Biochemist: The target is a bacterial DNA polymerase beta domain protein region: MNLPELTPAQKRLVEELCRRHFVRRLALFGSFARGEGREGSDVDLLVSFLEDREPGLLGLMALQEDLGEAFGRTVDLHTPEDLSRFFRDRVVREAVDLLGLVLR

The starting nanobody, numbered sequentially, is: QVQLQESGGGLVQAGGSLRLSCAASGRTDGIRVMAWFRQTPGKEREFVAAIFLRSGRLLYADSVKGRLTISRGNAKNTVSLQMNVLKPDDTAVYYCAAHVVIDDIPSDYWGQGTQVTVSS

Backbone model:
Amino acid sequence: MNLPELTPAQKRLVEELCRRHFVRRLALFGSFARGEGREGSDVDLLVSFLEDREPGLLGLMALQEDLGEAFGRTVDLHTPEDLSRFFRDRVVREAVDLLGLVLR
Amino acid sequence: QVQLQESGGGLVQAGGSLRLSCAASGRTDGIRVMAWFRQTPGKEREFVAAIFLRSGRLLYADSVKGRLTISRGNAKNTVSLQMNVLKPDDTAVYYCAAHVVIDDIPSDYWGQGTQVTVSS
């Protein structure tokens, strides 16, 4: 299955979280990006931040939790650096941008 | 802003137990996550466990799952780490940490650390 579309309220919450945390890119990968998700599947998200704004581990964990509330599902949040180098370039290339976020 | 004070560290035999406590003070209404990390000399700080205060959800590092338990403490704004079946590899300085959001500005706060030593 594909990831259910976010309601306008959910989209606004995700956009606010991204702005507050200086997110440059938020993108879907994994089973939901391939249309192979199940009702109980986690949402795999790729995140990057504006230069010199990457949070520490606690901030990343807090963002992951807050995004989970917005999606109504468990979110597994990853930076490109967190991915196995064997798969990193493919995942970054193939991830589907969730929002047209352009943070300048 | 927020101050964190750990207590409960010490020397314990392998297989034993120890209970760490962390008390938060200051502007504690903004605390979103409280967590335990640990560090041995010459190594990077390692995540141990976290509690997400809004949801109550718990998160554990794989290396400690089933042996260490994070929970809210008895006192207000306190979290505990119950450490069971301790191994020499658990020897480290244990740090309490908090992710705090005040006026939409996120900040991280760290305690001073408490030493846990597990002898064989």

Structural biologist: All structures and binding effects here are predicted, not measured, and may be mistaken.

Biochemist: What's your best estimate: does L53A strengthen, weaken or preserve binding?

Structural biologist: Strengthens it, by this estimate. Neither leucine nor alanine at this CDR2 position keeps steady contact with the target, so the contacts don't explain the gain. This mutant becomes the working design.

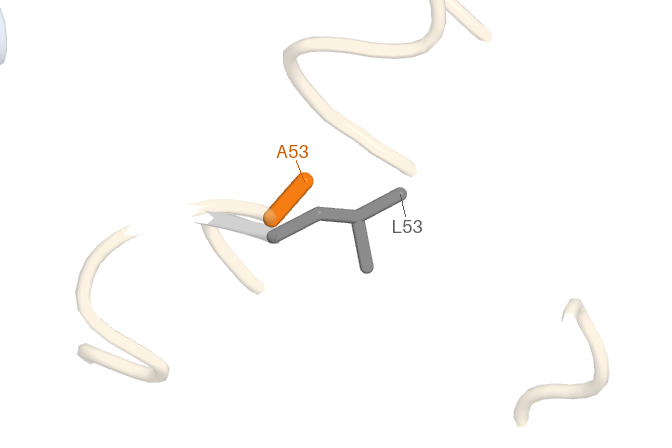
L53A, with the old side chain gray and the new one orange; target residues, blue elsewhere, are too distant to appear. Throughout, dashed lines are the polar contacts of just the one model drawn; some don't hold up in repeat predictions, and the text doesn't count them.

Biochemist: Is the A50V mutant going to bind worse?

Structural biologist: No, about equally in the prediction. In CDR2, valine rests against target Met61, which alanine only grazes, but binder Leu59 loses its contact with that methionine. The two changes may cancel, and Ala50 stays.

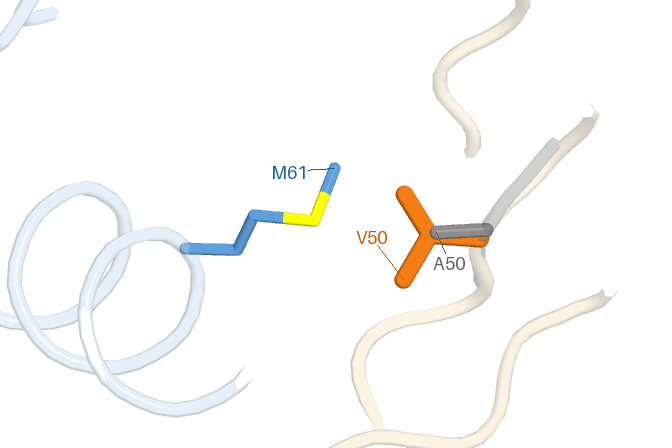
A50V beside target Met61.

Biochemist: Does F52L/S55R compromise binding relative to the working design?

Structural biologist: No, it's a predicted improvement. In CDR2, Leu52 keeps phenylalanine's contact with target Glu65 but not Met61, which binder Val33 and Ala50 now meet. Arg55 hydrogen-bonds to Glu65 through backbone, while binder Arg57 loses its salt bridge there. Neither mutation can be credited alone, and both carry forward.

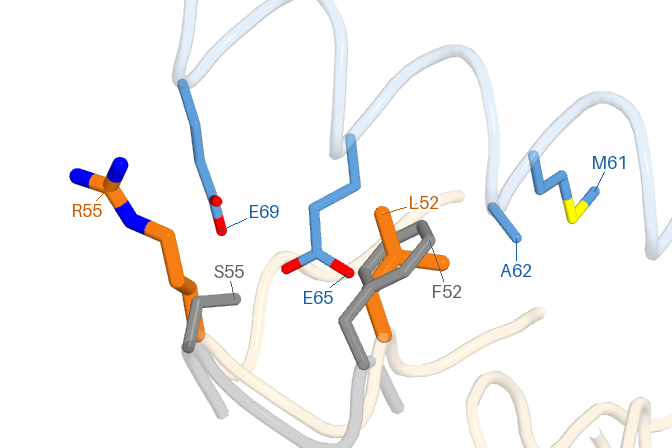
F52L/S55R with target Met61, Ala62, Glu65 and Glu69.

Biochemist: Assume R55S/I105Q is introduced. Is binding predicted to drop?

Structural biologist: No, it's predicted to rise sharply. The restored Ser55 keeps the backbone hydrogen bond to target Glu65, adding another hydrogen bond and close packing, and binder Arg57 gains contact with target Thr74. CDR3 position 105 has no steady contact either way. Serine may fit better, though its effect isn't isolated. Both mutations join the working design.

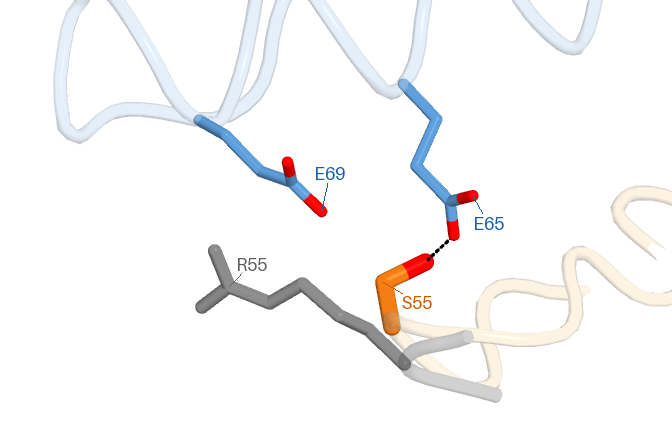
R55S with target Glu65 and Glu69.

Biochemist: Would you estimate that R32F/D108A strengthens, weakens or preserves binding?

Structural biologist: Weakens it greatly, by this estimate. Arg32 in CDR1 forms salt bridges with target Glu65 and Asp66, lies against Ala62 and hydrogen-bonds to its backbone. Phenylalanine instead meets target Arg20 in a shifted pose. In CDR3, Ala108 loses aspartate's faint contact with target Leu58.

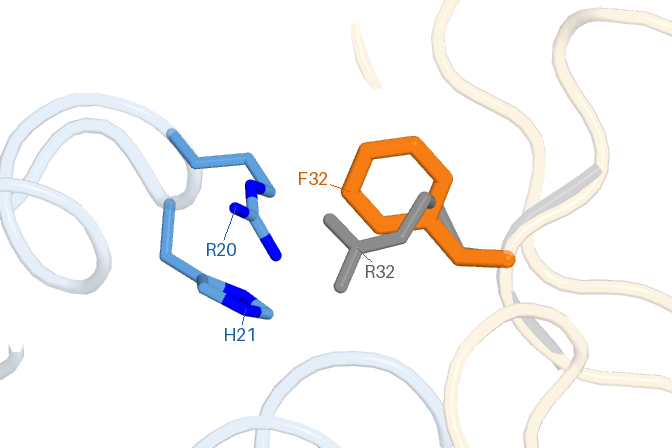
R32F near target Arg20 and His21, with the old binder laid onto the new pose.

Biochemist: Will L52R/R57W bind worse?

Structural biologist: Yes, far worse in the prediction, with no reliable placement of the nanobody. In the working design, Leu52 lies against target Met61 and Glu65, while Arg57 touches target Thr74, hydrogen-bonds to Val75's backbone and pairs with Asp76. Adding charge beside the methionine or losing that ion pair could be responsible.

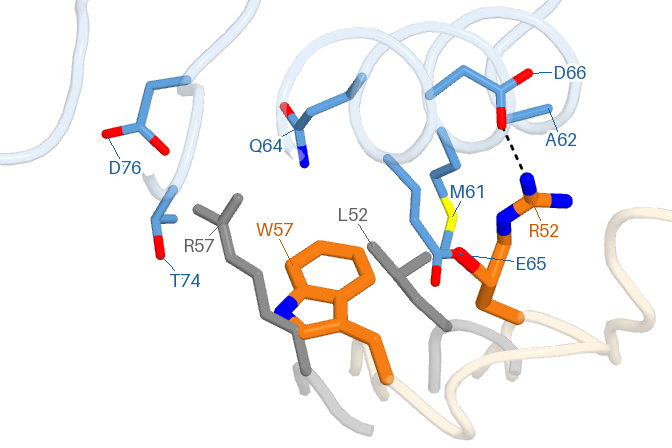
L52R/R57W with target residues including Met61, Glu65, Thr74 and Asp76.

Biochemist: Does R32Q/A53L compromise binding?

Structural biologist: Yes, severely, as modelled. Neutral Gln32 only brushes target Ala62 and Asp66, without arginine's salt bridges. Binder residue 53 grazes target Glu65 either way, so the contacts don't reveal its share.

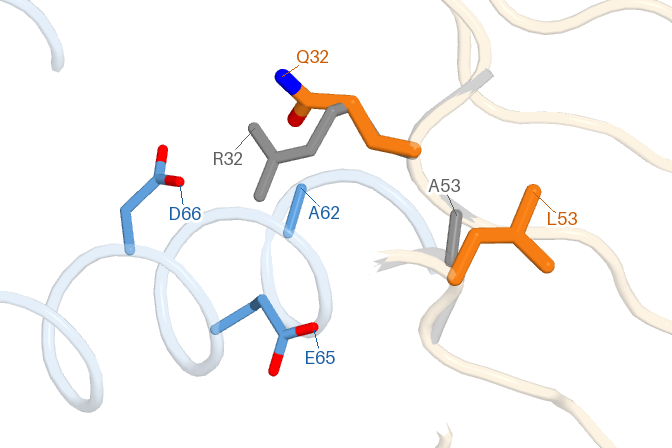
R32Q/A53L with target Ala62, Glu65 and Asp66.

Biochemist: With R54S, is binding predicted to drop?

Structural biologist: Yes, it's predicted to drop. Arg54 in CDR2 pairs with target Asp66 and Glu69. Serine touches target Glu65 and hydrogen-bonds to Glu69, probably a poor substitute for positive charge on this acidic helix.

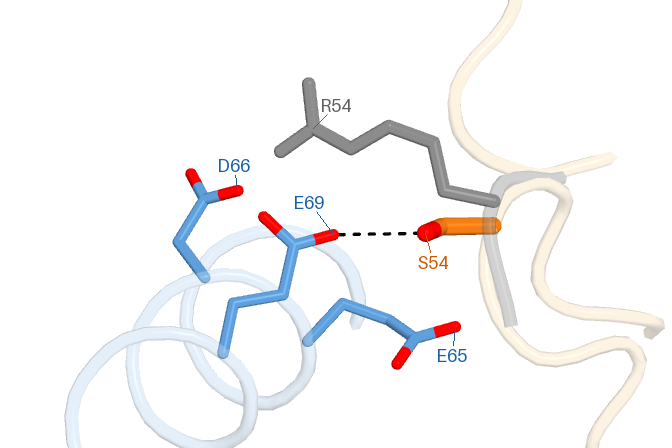
R54S with target Glu65, Asp66 and Glu69.

Biochemist: What's your estimate for L52F/A53L: stronger, weaker or unchanged?

Structural biologist: Much weaker, by this estimate. Phe52 meets target Met61 and Glu65 as leucine does, and Leu53 has no steady contact. However, binder Arg32 loses its hold on target Ala62 and Glu65, suggesting that added bulk in CDR2 disturbs the neighbouring loop.

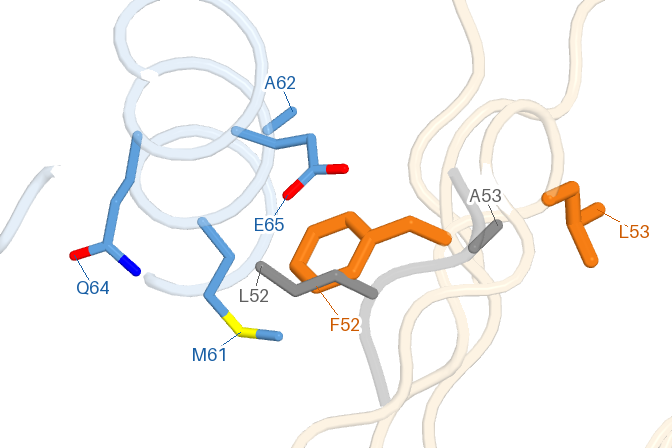
L52F/A53L with target Met61, Ala62, Gln64 and Glu65.

Biochemist: Is R32Q alone going to bind worse?

Structural biologist: Yes, it's predicted to be worse. Glutamine loses both salt bridges and scarcely reaches target Ala62. The penalty is smaller than for R32Q/A53L, which suggests binder Leu53 carries its own cost.

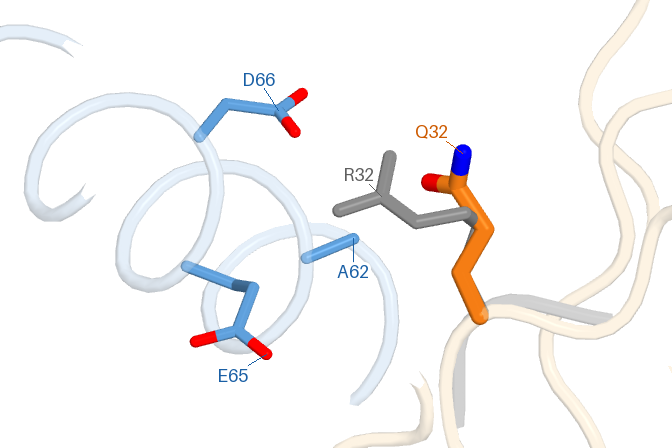
R32Q with target Ala62, Glu65 and Asp66.

Biochemist: Does L52H/A98Y compromise binding?

Structural biologist: Yes, the computed loss is large. The more polar His52 keeps leucine's contact with target Glu65 but loses Met61, and binder Arg32 lets go of target Ala62 and Glu65. In CDR3, Tyr98 only skims target Leu58, as alanine does. Either mutation could be responsible.

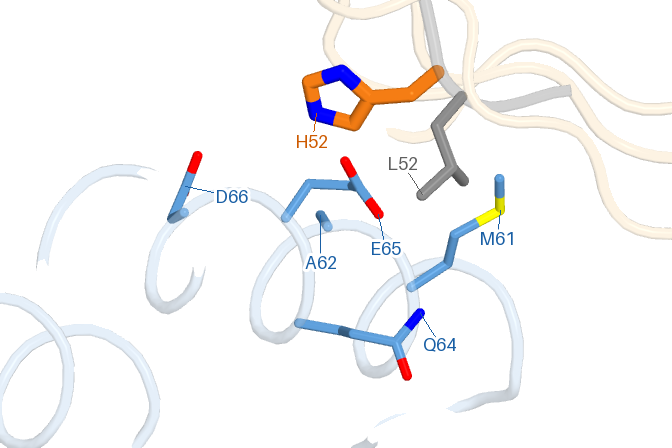
L52H with target residues including Met61 and Glu65.

Biochemist: Suppose R32I/A53L is introduced. Is binding predicted to fall?

Structural biologist: Yes, it's predicted to fall. Ile32 retains packing against target Ala62 but cannot form salt bridges, and binder residue 53 still just grazes target Glu65. That retained packing may explain why the loss is milder than with R32Q/A53L.

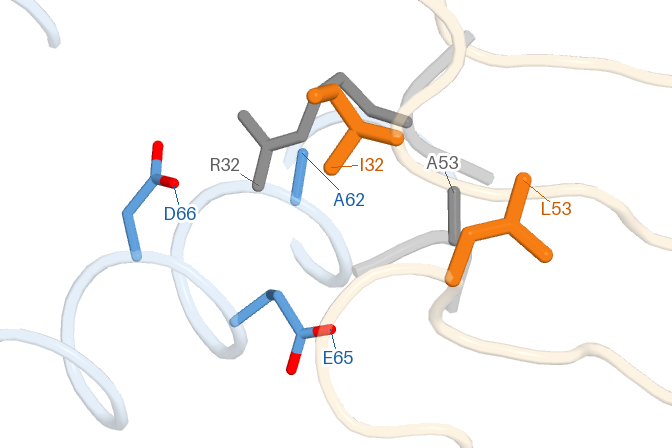
R32I/A53L with target Ala62, Glu65 and Asp66.

Biochemist: Do you expect R57K to strengthen, weaken or preserve binding?

Structural biologist: Weaken it, by this estimate. Lysine keeps the charge in CDR2 but makes only glancing contact with target Gln64, Thr74 and Asp76. Arginine's broad guanidinium group seems better able to engage Asp76 and the backbone of that target strand together.

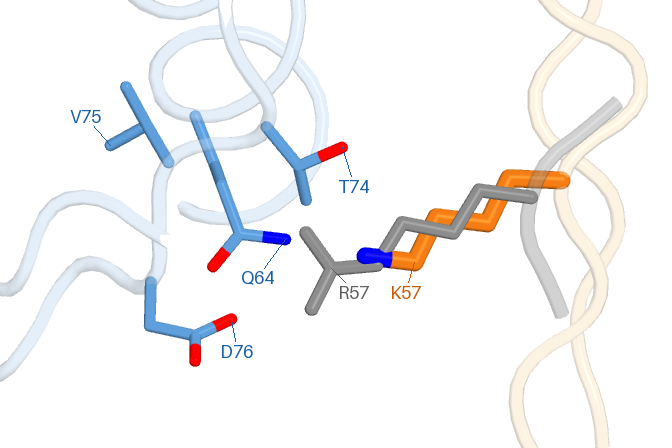
R57K with target Gln64, Thr74, Val75 and Asp76.

Biochemist: Will L52E/R54Y bind worse?

Structural biologist: Yes, far worse, as modelled. Glu52 keeps leucine's contacts but puts negative charge beside target Glu65. Tyr54 has no lasting contact, forfeiting the salt bridges to target Asp66 and Glu69. Both plausibly spoil the charge match.

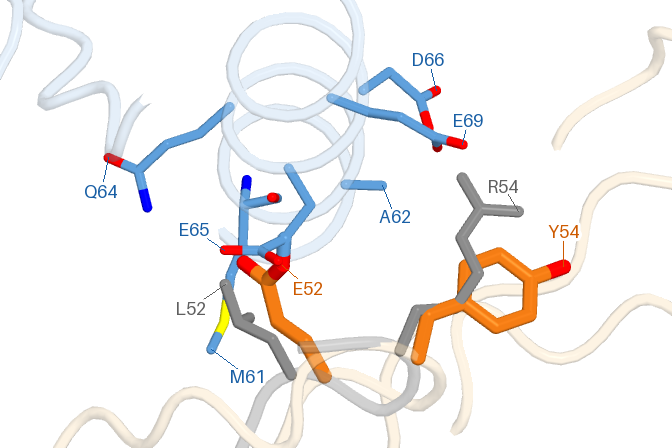
L52E/R54Y with target residues including Met61, Glu65, Asp66 and Glu69.

Biochemist: Does H99V/D108W compromise binding?

Structural biologist: Yes, heavily in the prediction, and no dependable binding arrangement emerges. In the working design's CDR3, His99 sits against target Leu58 and Gly59, and Asp108 brushes Leu58. Without trustworthy new contacts, I can't say which mutation matters more.

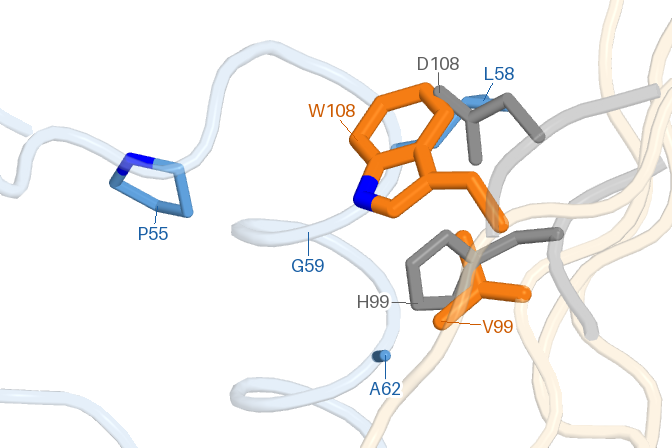
H99V/D108W with target Pro55, Leu58, Gly59 and Ala62.

Biochemist: Assume R32E is introduced. Is a drop predicted?

Structural biologist: Yes, a steep drop is predicted. Glutamate holds none of arginine's contacts, probably because target Glu65 and Asp66 repel it. The nanobody shifts, pulling its Val33 off target Met61 and Ala62, and its Phe47 off target Leu57.

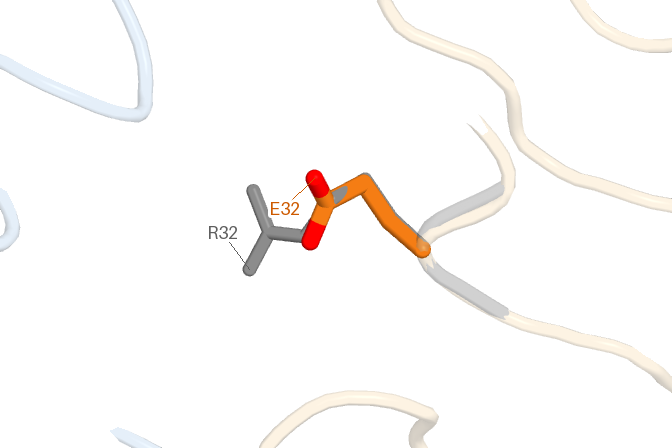
R32E, with the old binder laid onto the new pose and no target residue near enough to draw.

Biochemist: By your estimate, does R57Y/H99K strengthen, weaken or preserve binding?

Structural biologist: Weakens it greatly, by this estimate. Tyr57 still touches target Thr74, but trades the Asp76 salt bridge for a hydrogen bond and loses the bond to Val75. Lys99 keeps histidine's contacts and adds target Ala62, whose backbone bond to binder Arg32 disappears. The lost polar contacts may outweigh the added packing.

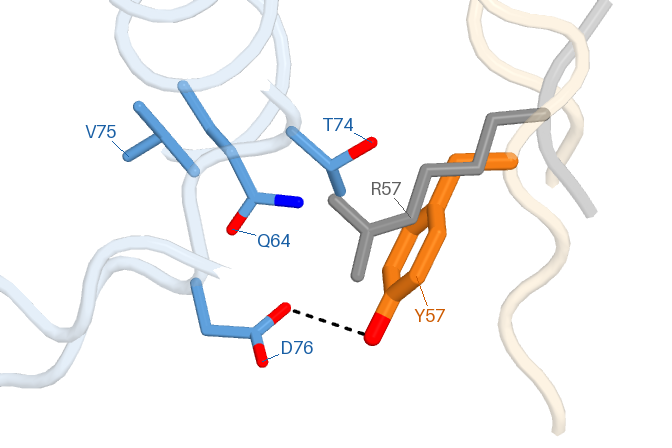
R57Y with target Gln64, Thr74, Val75 and Asp76.

Biochemist: Is R54G going to bind worse?

Structural biologist: Yes, worse in the prediction. Glycine preserves the backbone hydrogen bond to target Glu65 but neither salt bridge. As with R54S, binder Arg32 also loses contacts, so Arg54 may help position it.

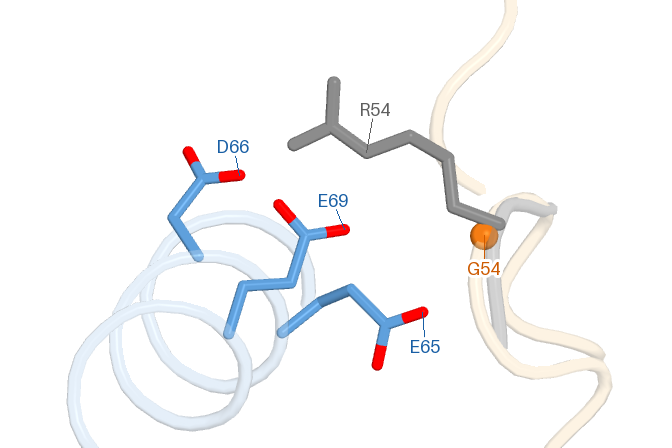
R54G with target Glu65, Asp66 and Glu69.

Biochemist: Does L52F/Q105E compromise binding?

Structural biologist: Yes, the predicted loss is large, although Glu105 gains a salt bridge to target Arg53. Phe52 keeps leucine's contacts, but binder Arg32 loses target Ala62 and Glu65, as in L52F/A53L. That casts suspicion on phenylalanine, though neither mutant isolates it.

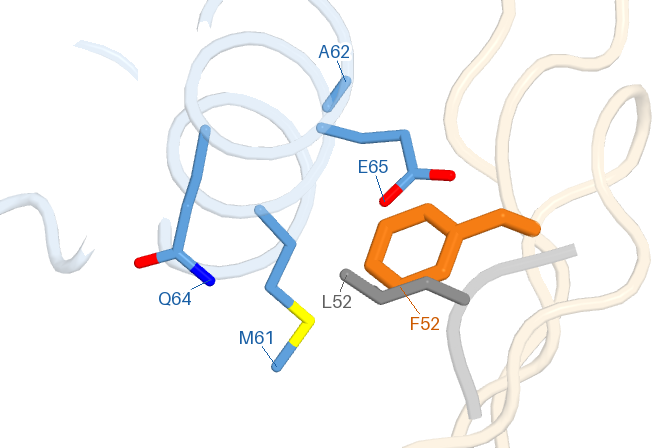
L52F with target Met61, Ala62, Gln64 and Glu65.

Biochemist: Which design comes out best overall?

Structural biologist: The working design carrying F52L/L53A/I105Q, which has a confidently modelled interface and is predicted to bind far better than the start: QVQLQESGGGLVQAGGSLRLSCAASGRTDGIRVMAWFRQTPGKEREFVAAILARSGRLLYADSVKGRLTISRGNAKNTVSLQMNVLKPDDTAVYYCAAHVVIDDQPSDYWGQGTQVTVSS

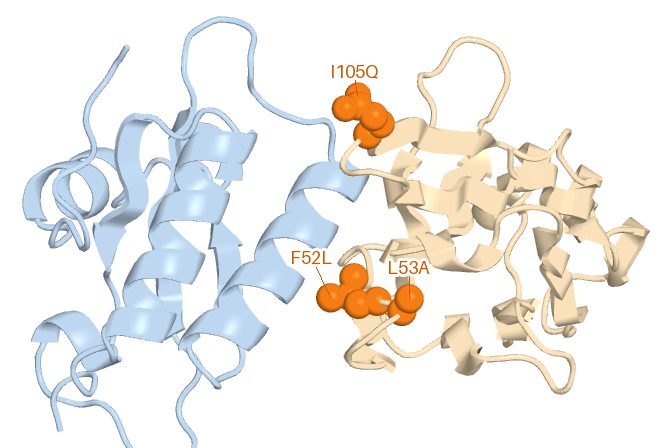
The final complex, with the target pale blue, the binder pale orange and the F52L/L53A/I105Q side chains as orange spheres.

Biochemist: So what does this target want from a binder?

Structural biologist: The predictions favor three binder arginines facing the target's acidic residues: Arg32 at Glu65 and Asp66, Arg54 at Asp66 and Glu69, and Arg57 at Asp76. Alongside them, binder Val33, Ala50, Leu52, Leu59, His99 and framework Phe37 and Phe47 cover the target's nonpolar helical patch of Leu57, Leu58, Gly59, Met61 and Ala62.

In CDR2, they favor alanine over leucine at 53 and, on evidence from paired mutations, leucine at 52 and a small hydrogen-bonding serine at 55. They argue against replacing any of the three arginines, even with lysine at 57, and against putting negative charge near target Glu65. Aromatic or charged residues at 52 also look unfavorable, though they appear only in double mutants or less favored earlier designs.